A binder for this site must cover nonpolar side chains from a loop and neighbouring helices while accommodating the glutamates and lysines around them. The target is a HIT domain-containing protein from Bacteroidota, and the starting design is a 63-residue minibinder that meets it with two helices. All structures and binding outcomes described here are computed; none is an experimental measurement.

Target sequence: MACPFCDKRVQDGFLSSENFVAIYNIAPVLPGHSLIIPKKHVESLFDFTDAEVAEFMVLGRKVAFLLTKALNTDAFDWAIQEKEAAGQSVPHVHMHVVPRKVGDLPNPGDWYQELEKSEVHIDSANRKKLNPEEMNSIVTMLRKKAAELNL

Starting binder sequence: SALKLLQQLLEMIIALSEDLLEGSDDEEEAKEFRDMLKKYRKKLKKTKVAVKKEEAAQAAANQ

In silico complex, binder last:
């Protein structure tokens, strides 16, 4: 099966580093829900070098900064689900970054349940996906915000 | 719900477009954001109507 995160069109994101790219989630659980992925097909964090782990986390922090500024908030969650038992549905490393606002969900921790539902339904016909025009608009604006912030 | 999430996403798009428009010195860039605002404000209006209908239906289903 072809890996969707290896598709170059999917990797046309809003912020990047040498080995990683930040993309907007086509089926976000909350506004701003983004993913950071390696450009190469890597299935486990344990296959990154120490330098790649550092690069991954630095890009993650830049993305979190961008998203919190873009959404006028100072809070976010992030998570890496390593392997299927932790909830990973696509076997390609991805870090979720989700900006948070007071009252966005009934309880602060509810975002993780929404994330698990989203991962289970990634290929479901019932899963709400952004259309291409909405995706392009979001990506364009995030690129411009990143440029504005000198990221 | 999926409609409520769409409403929130459209509100995000509109708010970010307004922010970027306010900070723009470039007329082509400003026009891009104004076009986005016109389009997504129209879609948000329709989405809010659909959300209200969904909420009324949910309220009727709950006792």

Each round applies script-chosen changes to the incumbent, the best binder so far, and is judged against it.

## Round 1: Ser17Phe and Glu29Pro

Ser17Phe in helix 1 and Glu29Pro in helix 2 together greatly reduce predicted binding. In the incumbent, Ser17 only grazes target Met141, while Glu29 forms a salt bridge with target Lys144. The variant cannot be placed reliably. Proline removes the charge and may distort the helix, and phenylalanine may crowd the interface, but their effects are not separable.

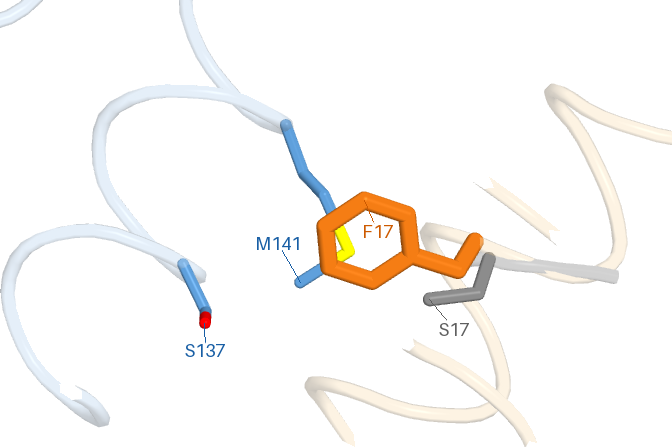
Ser17Phe overlaid on the incumbent's pose, with the old side chain gray, the new one orange, and target Ser137 and Met141 blue. The close-ups each come from a single predicted structure, whose polar contacts are dashed; the text counts only contacts that most of the models share.

## Round 2: Leu16Phe

With Leu16Phe in helix 1, predicted affinity decreases sharply. Leu16 lies against target Ala70 and Met141, whereas the variant has no dependable binding mode. Both side chains are hydrophobic, so the ring's size or shape is the likely difficulty.

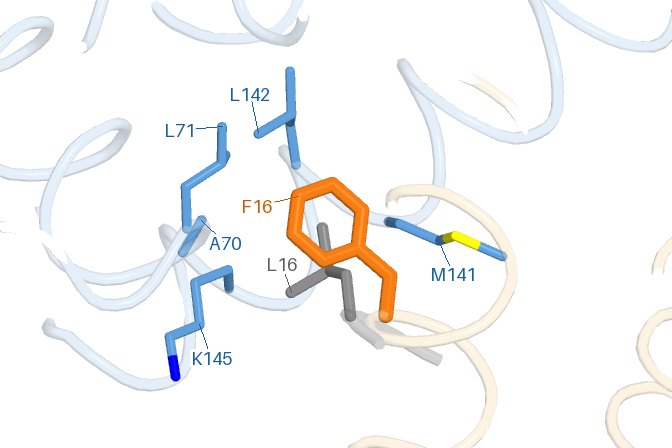
Leu16Phe with target Ala70, Leu71, Met141, Leu142 and Lys145.

## Round 3: Leu9Glu and Phe33Leu

Combining Leu9Glu in helix 1 with Phe33Leu in helix 2 reduces predicted binding. Leu9 rests on target Pro28 and Pro31, and Phe33 on target Lys144; the new contacts are uncertain. Burying a carboxylate against prolines is probably costly, although loss of the aromatic ring may also contribute.

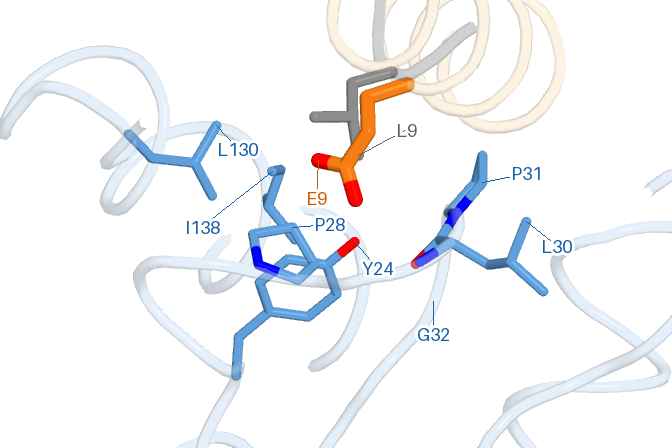
Leu9Glu overlaid on the incumbent's pose, near target Pro28, Pro31, Leu130 and Ile138.

## Round 4: Glu29Asp

Glu29Asp increases predicted affinity, and the variant becomes the incumbent. Like the glutamate, Asp29 lies against target Lys144 and forms a salt bridge with it, so the contacts do not explain the gain. Possibly the shorter side chain gives up less freedom in making the same ion pair.

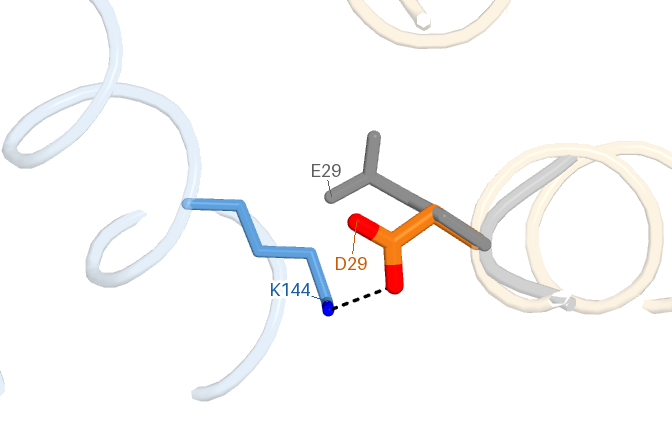
Glu29Asp beside target Lys144.

## Round 5: Met12Arg and Leu16Gly

Predicted binding is greatly reduced by Met12Arg and Leu16Gly, both in helix 1. Met12 spans target Pro31, Leu71 and Ile138, and Leu16 covers target Ala70 and Met141. No trustworthy pose emerges for the variant. Either change could be responsible: arginine brings charge to a nonpolar patch, while glycine removes packing and tends to destabilize helices.

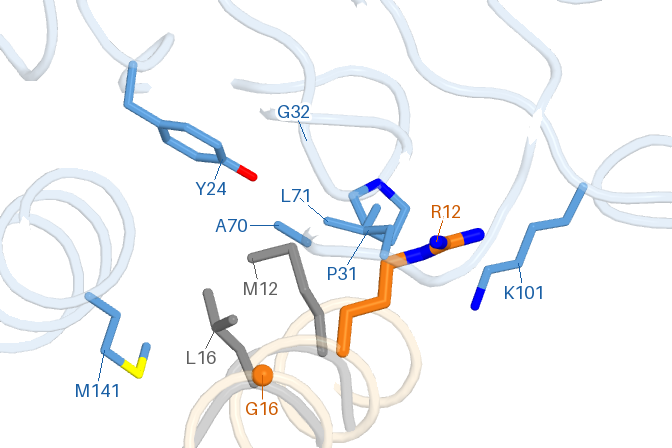
Met12Arg and Leu16Gly overlaid on the incumbent's pose, with target Pro31, Ala70, Leu71 and Met141.

## Round 6: Leu9Phe and Leu20Ile

When Leu9Phe is paired with Leu20Ile, predicted affinity decreases steeply. Leu9 meets the target's loop prolines, and Leu20, further along helix 1, contacts target Met141, Lys144 and Lys145. The variant's placement is too uncertain to assign contacts. Extra bulk at position 9, altered branching at position 20, or both may prevent the helix from seating.

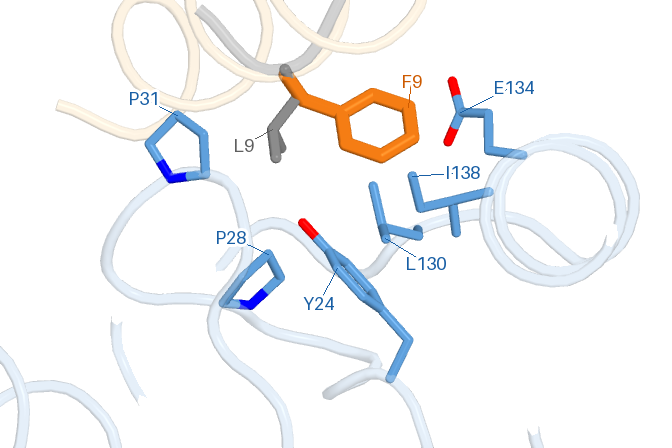
Leu9Phe with target Tyr24, Pro28, Pro31, Leu130 and Ile138.

## Round 7: Leu9Ile

Leu9Ile greatly improves predicted binding and is carried forward with Asp29. Where leucine contacts target Pro28 and Pro31, isoleucine contacts Pro31 and Leu130. The two side chains share size and nonpolar character, which suggests that branching nearer the backbone better fits the space between these target loops.

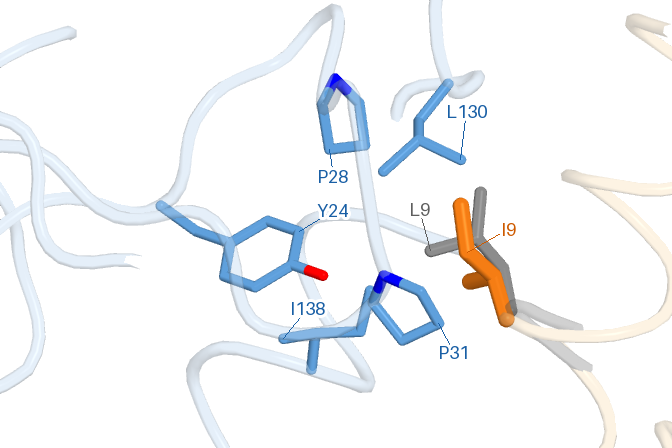
Leu9Ile among target Tyr24, Pro28, Pro31, Leu130 and Ile138.

## Round 8: Asp19Ala

Predicted affinity decreases with Asp19Ala in helix 1. Asp19 forms a salt bridge with target Lys145 but also sits near the negatively charged target Glu148. Alanine makes no persistent contact. The attraction to the lysine apparently outweighs any repulsion from the glutamate.

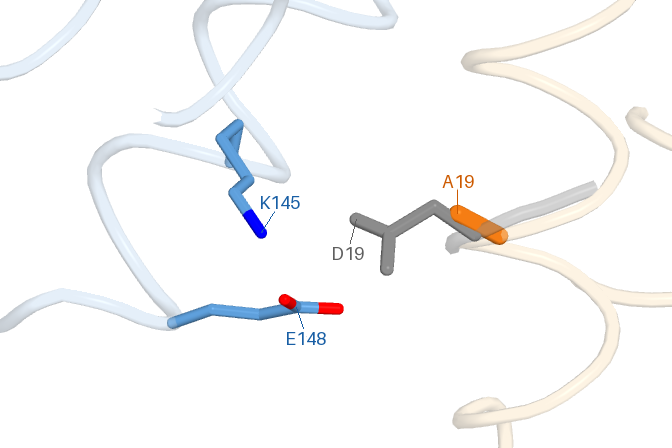
Asp19Ala with target Lys145 and Glu148.

## Round 9: Lys39Tyr

Lys39Tyr in helix 2 leaves predicted binding essentially unchanged and is not retained. Both side chains lie against target Glu133, with a tyrosine hydrogen bond replacing the lysine salt bridge. The two interactions may be comparable, or neither may contribute much.

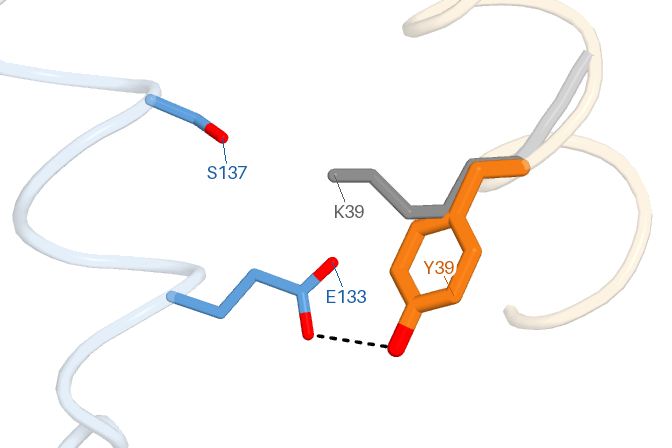
Lys39Tyr near target Glu133 and Ser137.

## Round 10: Tyr40Phe

After Tyr40Phe in helix 2, predicted affinity is about the same, so the incumbent stands. Tyr40 hydrogen-bonds to target Ser137 and the backbone of target Glu133. Phenylalanine forms neither bond, yet its ring rests against Glu133, Glu134 and Ser137 on the target helix. The hydroxyl thus appears dispensable.

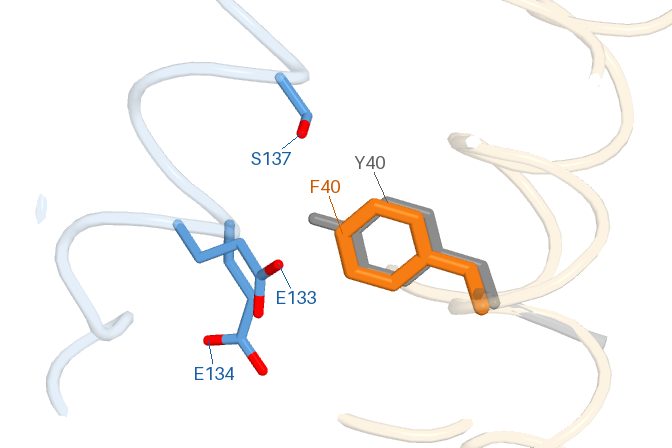
Tyr40Phe with target Glu133, Glu134 and Ser137.

## Round 11: Met36Ile

Met36Ile in helix 2 has no clear effect on predicted binding and is set aside. Met36 reaches target Ser137, Thr140 and Met141, whereas isoleucine keeps only Met141. Binder Leu16 meanwhile gains contact with target Lys145. That may compensate, or methionine's longer reach may matter little.

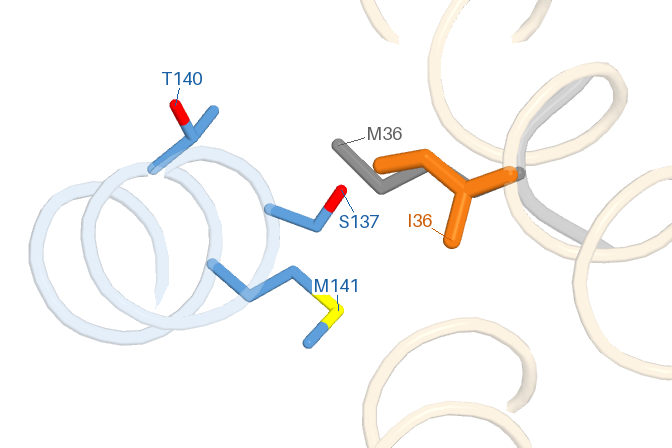
Met36Ile with target Ser137, Thr140 and Met141.

## Round 12: Leu6Phe

Predicted binding is effectively unchanged by Leu6Phe in helix 1, and leucine stays. Leu6 just brushes target Glu134, while the ring packs against target Leu130 and Glu134. Binder Tyr40, however, loses its hydrogen bond to the target Glu133 backbone. The added packing seems to bring no net benefit.

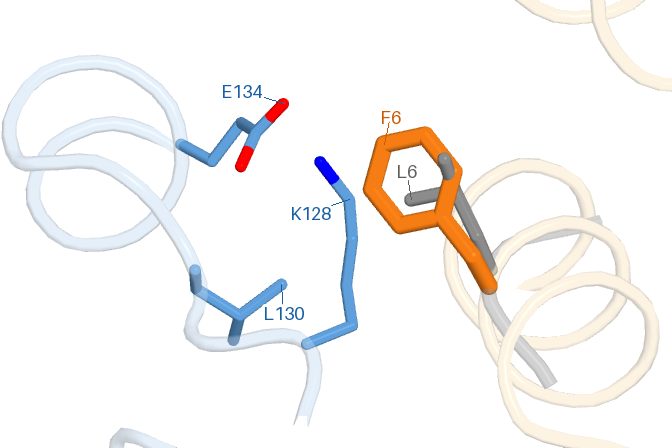
Leu6Phe near target Lys128, Leu130 and Glu134.

## Round 13: Ser17Ala and Gly23Ser

With Ser17Ala and Gly23Ser in helix 1, predicted affinity increases, and both enter the incumbent. Ala17, like serine, scarcely reaches target Met141. Ser23 hydrogen-bonds to target Glu148, which glycine only skims. This bond is a plausible source of the gain, but both replacements also favor helix formation more than the residues they replace, and neither is tested alone.

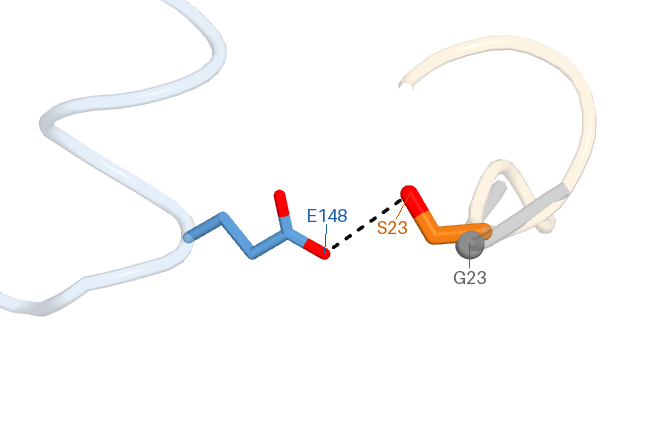
Gly23Ser beside target Glu148.

## Round 14: Tyr40Leu

Tyr40Leu causes a large decrease in predicted affinity. Leucine loses both hydrogen bonds and the packing against target Glu134, keeping only a glancing contact with target Ser137. Elsewhere, binder Gln8, Ile9 and Asp29 lose packing against target Pro31, Leu130 and Lys144, respectively, while binder Leu5, Ile13 and Leu16 gain it against target Pro31, Ser137 and Lys145. Since phenylalanine is tolerated here, the ring is probably what matters, perhaps by setting how the whole binder sits.

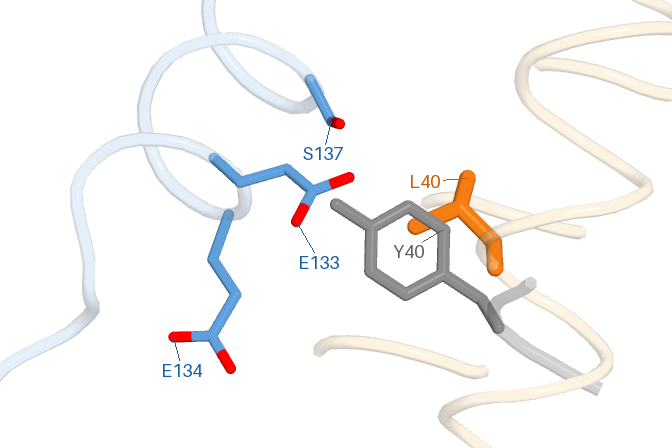
Tyr40Leu with target Glu133, Glu134 and Ser137.

## Round 15: Lys39Thr

Predicted affinity holds roughly steady with Lys39Thr, which is not adopted. Threonine gives up the salt bridge to target Glu133 and hardly touches that residue. Taken with Lys39Tyr, this suggests that the ion pair contributes little, as is common when water competes for both charges.

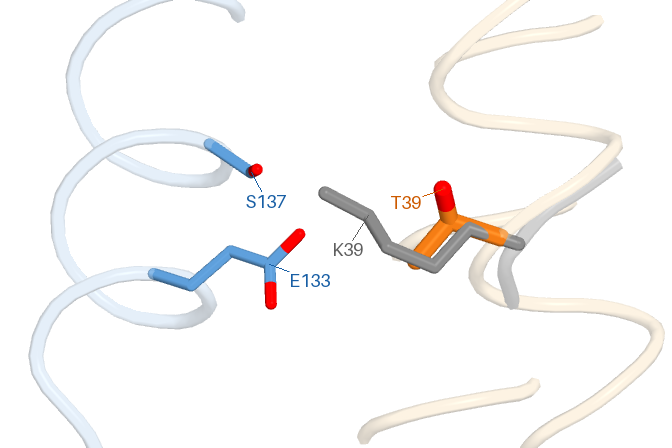
Lys39Thr near target Glu133 and Ser137.

## Round 16: Leu20Ile

On its own, Leu20Ile reduces predicted binding. Isoleucine retains contact with target Met141 and Lys144 but not Lys145. Binder Asp29 also stops packing against Lys144, although binder Phe33 gains Met141. Leucine's shape seems better suited to reaching the target lysines. The steeper loss in round 6 hints that Leu9Phe carries its own cost, though the incumbents differ.

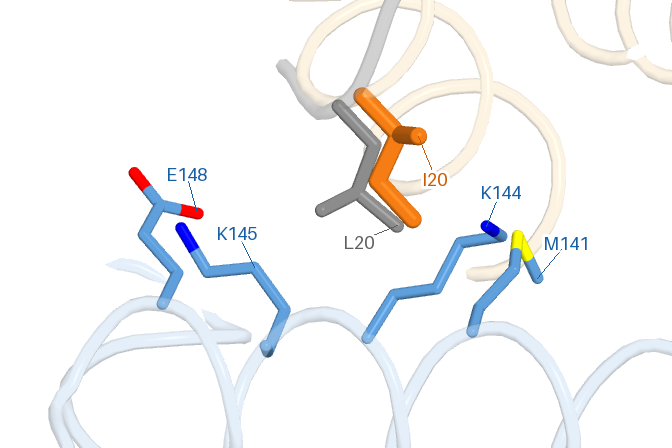
Leu20Ile with target Met141, Lys144, Lys145 and Glu148.

## Round 17: Leu16Val and Leu20Gln

Leu16Val together with Leu20Gln decreases predicted affinity. Val16 keeps target Met141 but loses target Ala70. Gln20 contacts Met141 and hydrogen-bonds to its backbone, but no longer lies along target Lys144 and Lys145. Binder Asp19 loses both its salt bridge to Lys145 and its proximity to target Glu148, and the hydrogen bond from binder Ser23 disappears. One new bond evidently does not offset these losses, though the share of each change is unknown.

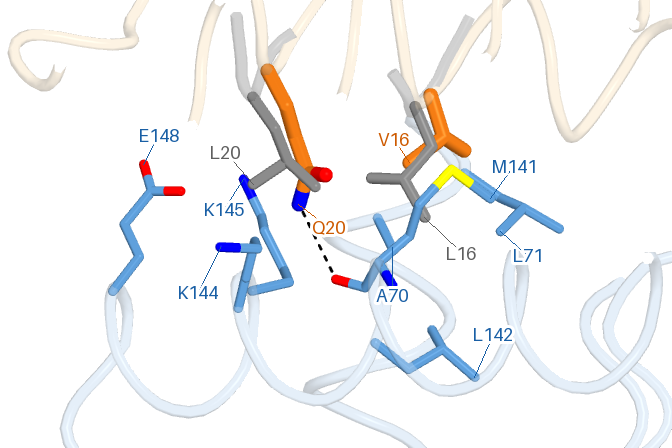
Leu16Val and Leu20Gln with target Ala70, Met141, Lys144, Lys145 and Glu148.

## The resulting design and the target's preferences

The best design is the incumbent from round 13, carrying Leu9Ile, Ser17Ala, Gly23Ser and Glu29Asp. Its predicted binding is greatly improved over the start, and its interface is modelled with confidence.

Final binder sequence: SALKLLQQILEMIIALAEDLLESSDDEEDAKEFRDMLKKYRKKLKKTKVAVKKEEAAQAAANQ

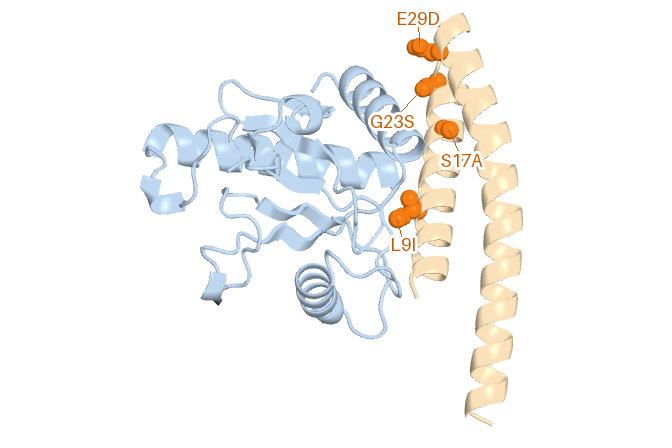
The final complex, with the target pale blue, the binder pale orange, and side chains that differ from the start as orange spheres.

The predictions favor a closely fitted nonpolar face on binder helix 1. Position 9 prefers isoleucine, which in the final model contacts target Pro28 as well as Pro31 and Leu130. Positions 16 and 20 prefer leucine, against target Ala70, Met141 and the nearby lysines. Binder Met12 and Ile13 extend this face over target Ile138, although neither is tested in isolation. On helix 2, position 40 calls for an aromatic ring, either tyrosine or phenylalanine.

Around this core, the predictions favor aspartates at binder positions 19 and 29, paired with target Lys145 and Lys144, and Ala17 combined with a Ser23 that reaches target Glu148. Binder positions 6, 36 and 39 tolerate the replacements tried. The changes to avoid are phenylalanine at 16, alanine at 19, isoleucine at 20 and leucine at 40. On the weaker evidence of paired changes, the predictions also disfavor charged or polar residues in the nonpolar face, smaller residues at 16, rings at 9 or 17, and proline at 29.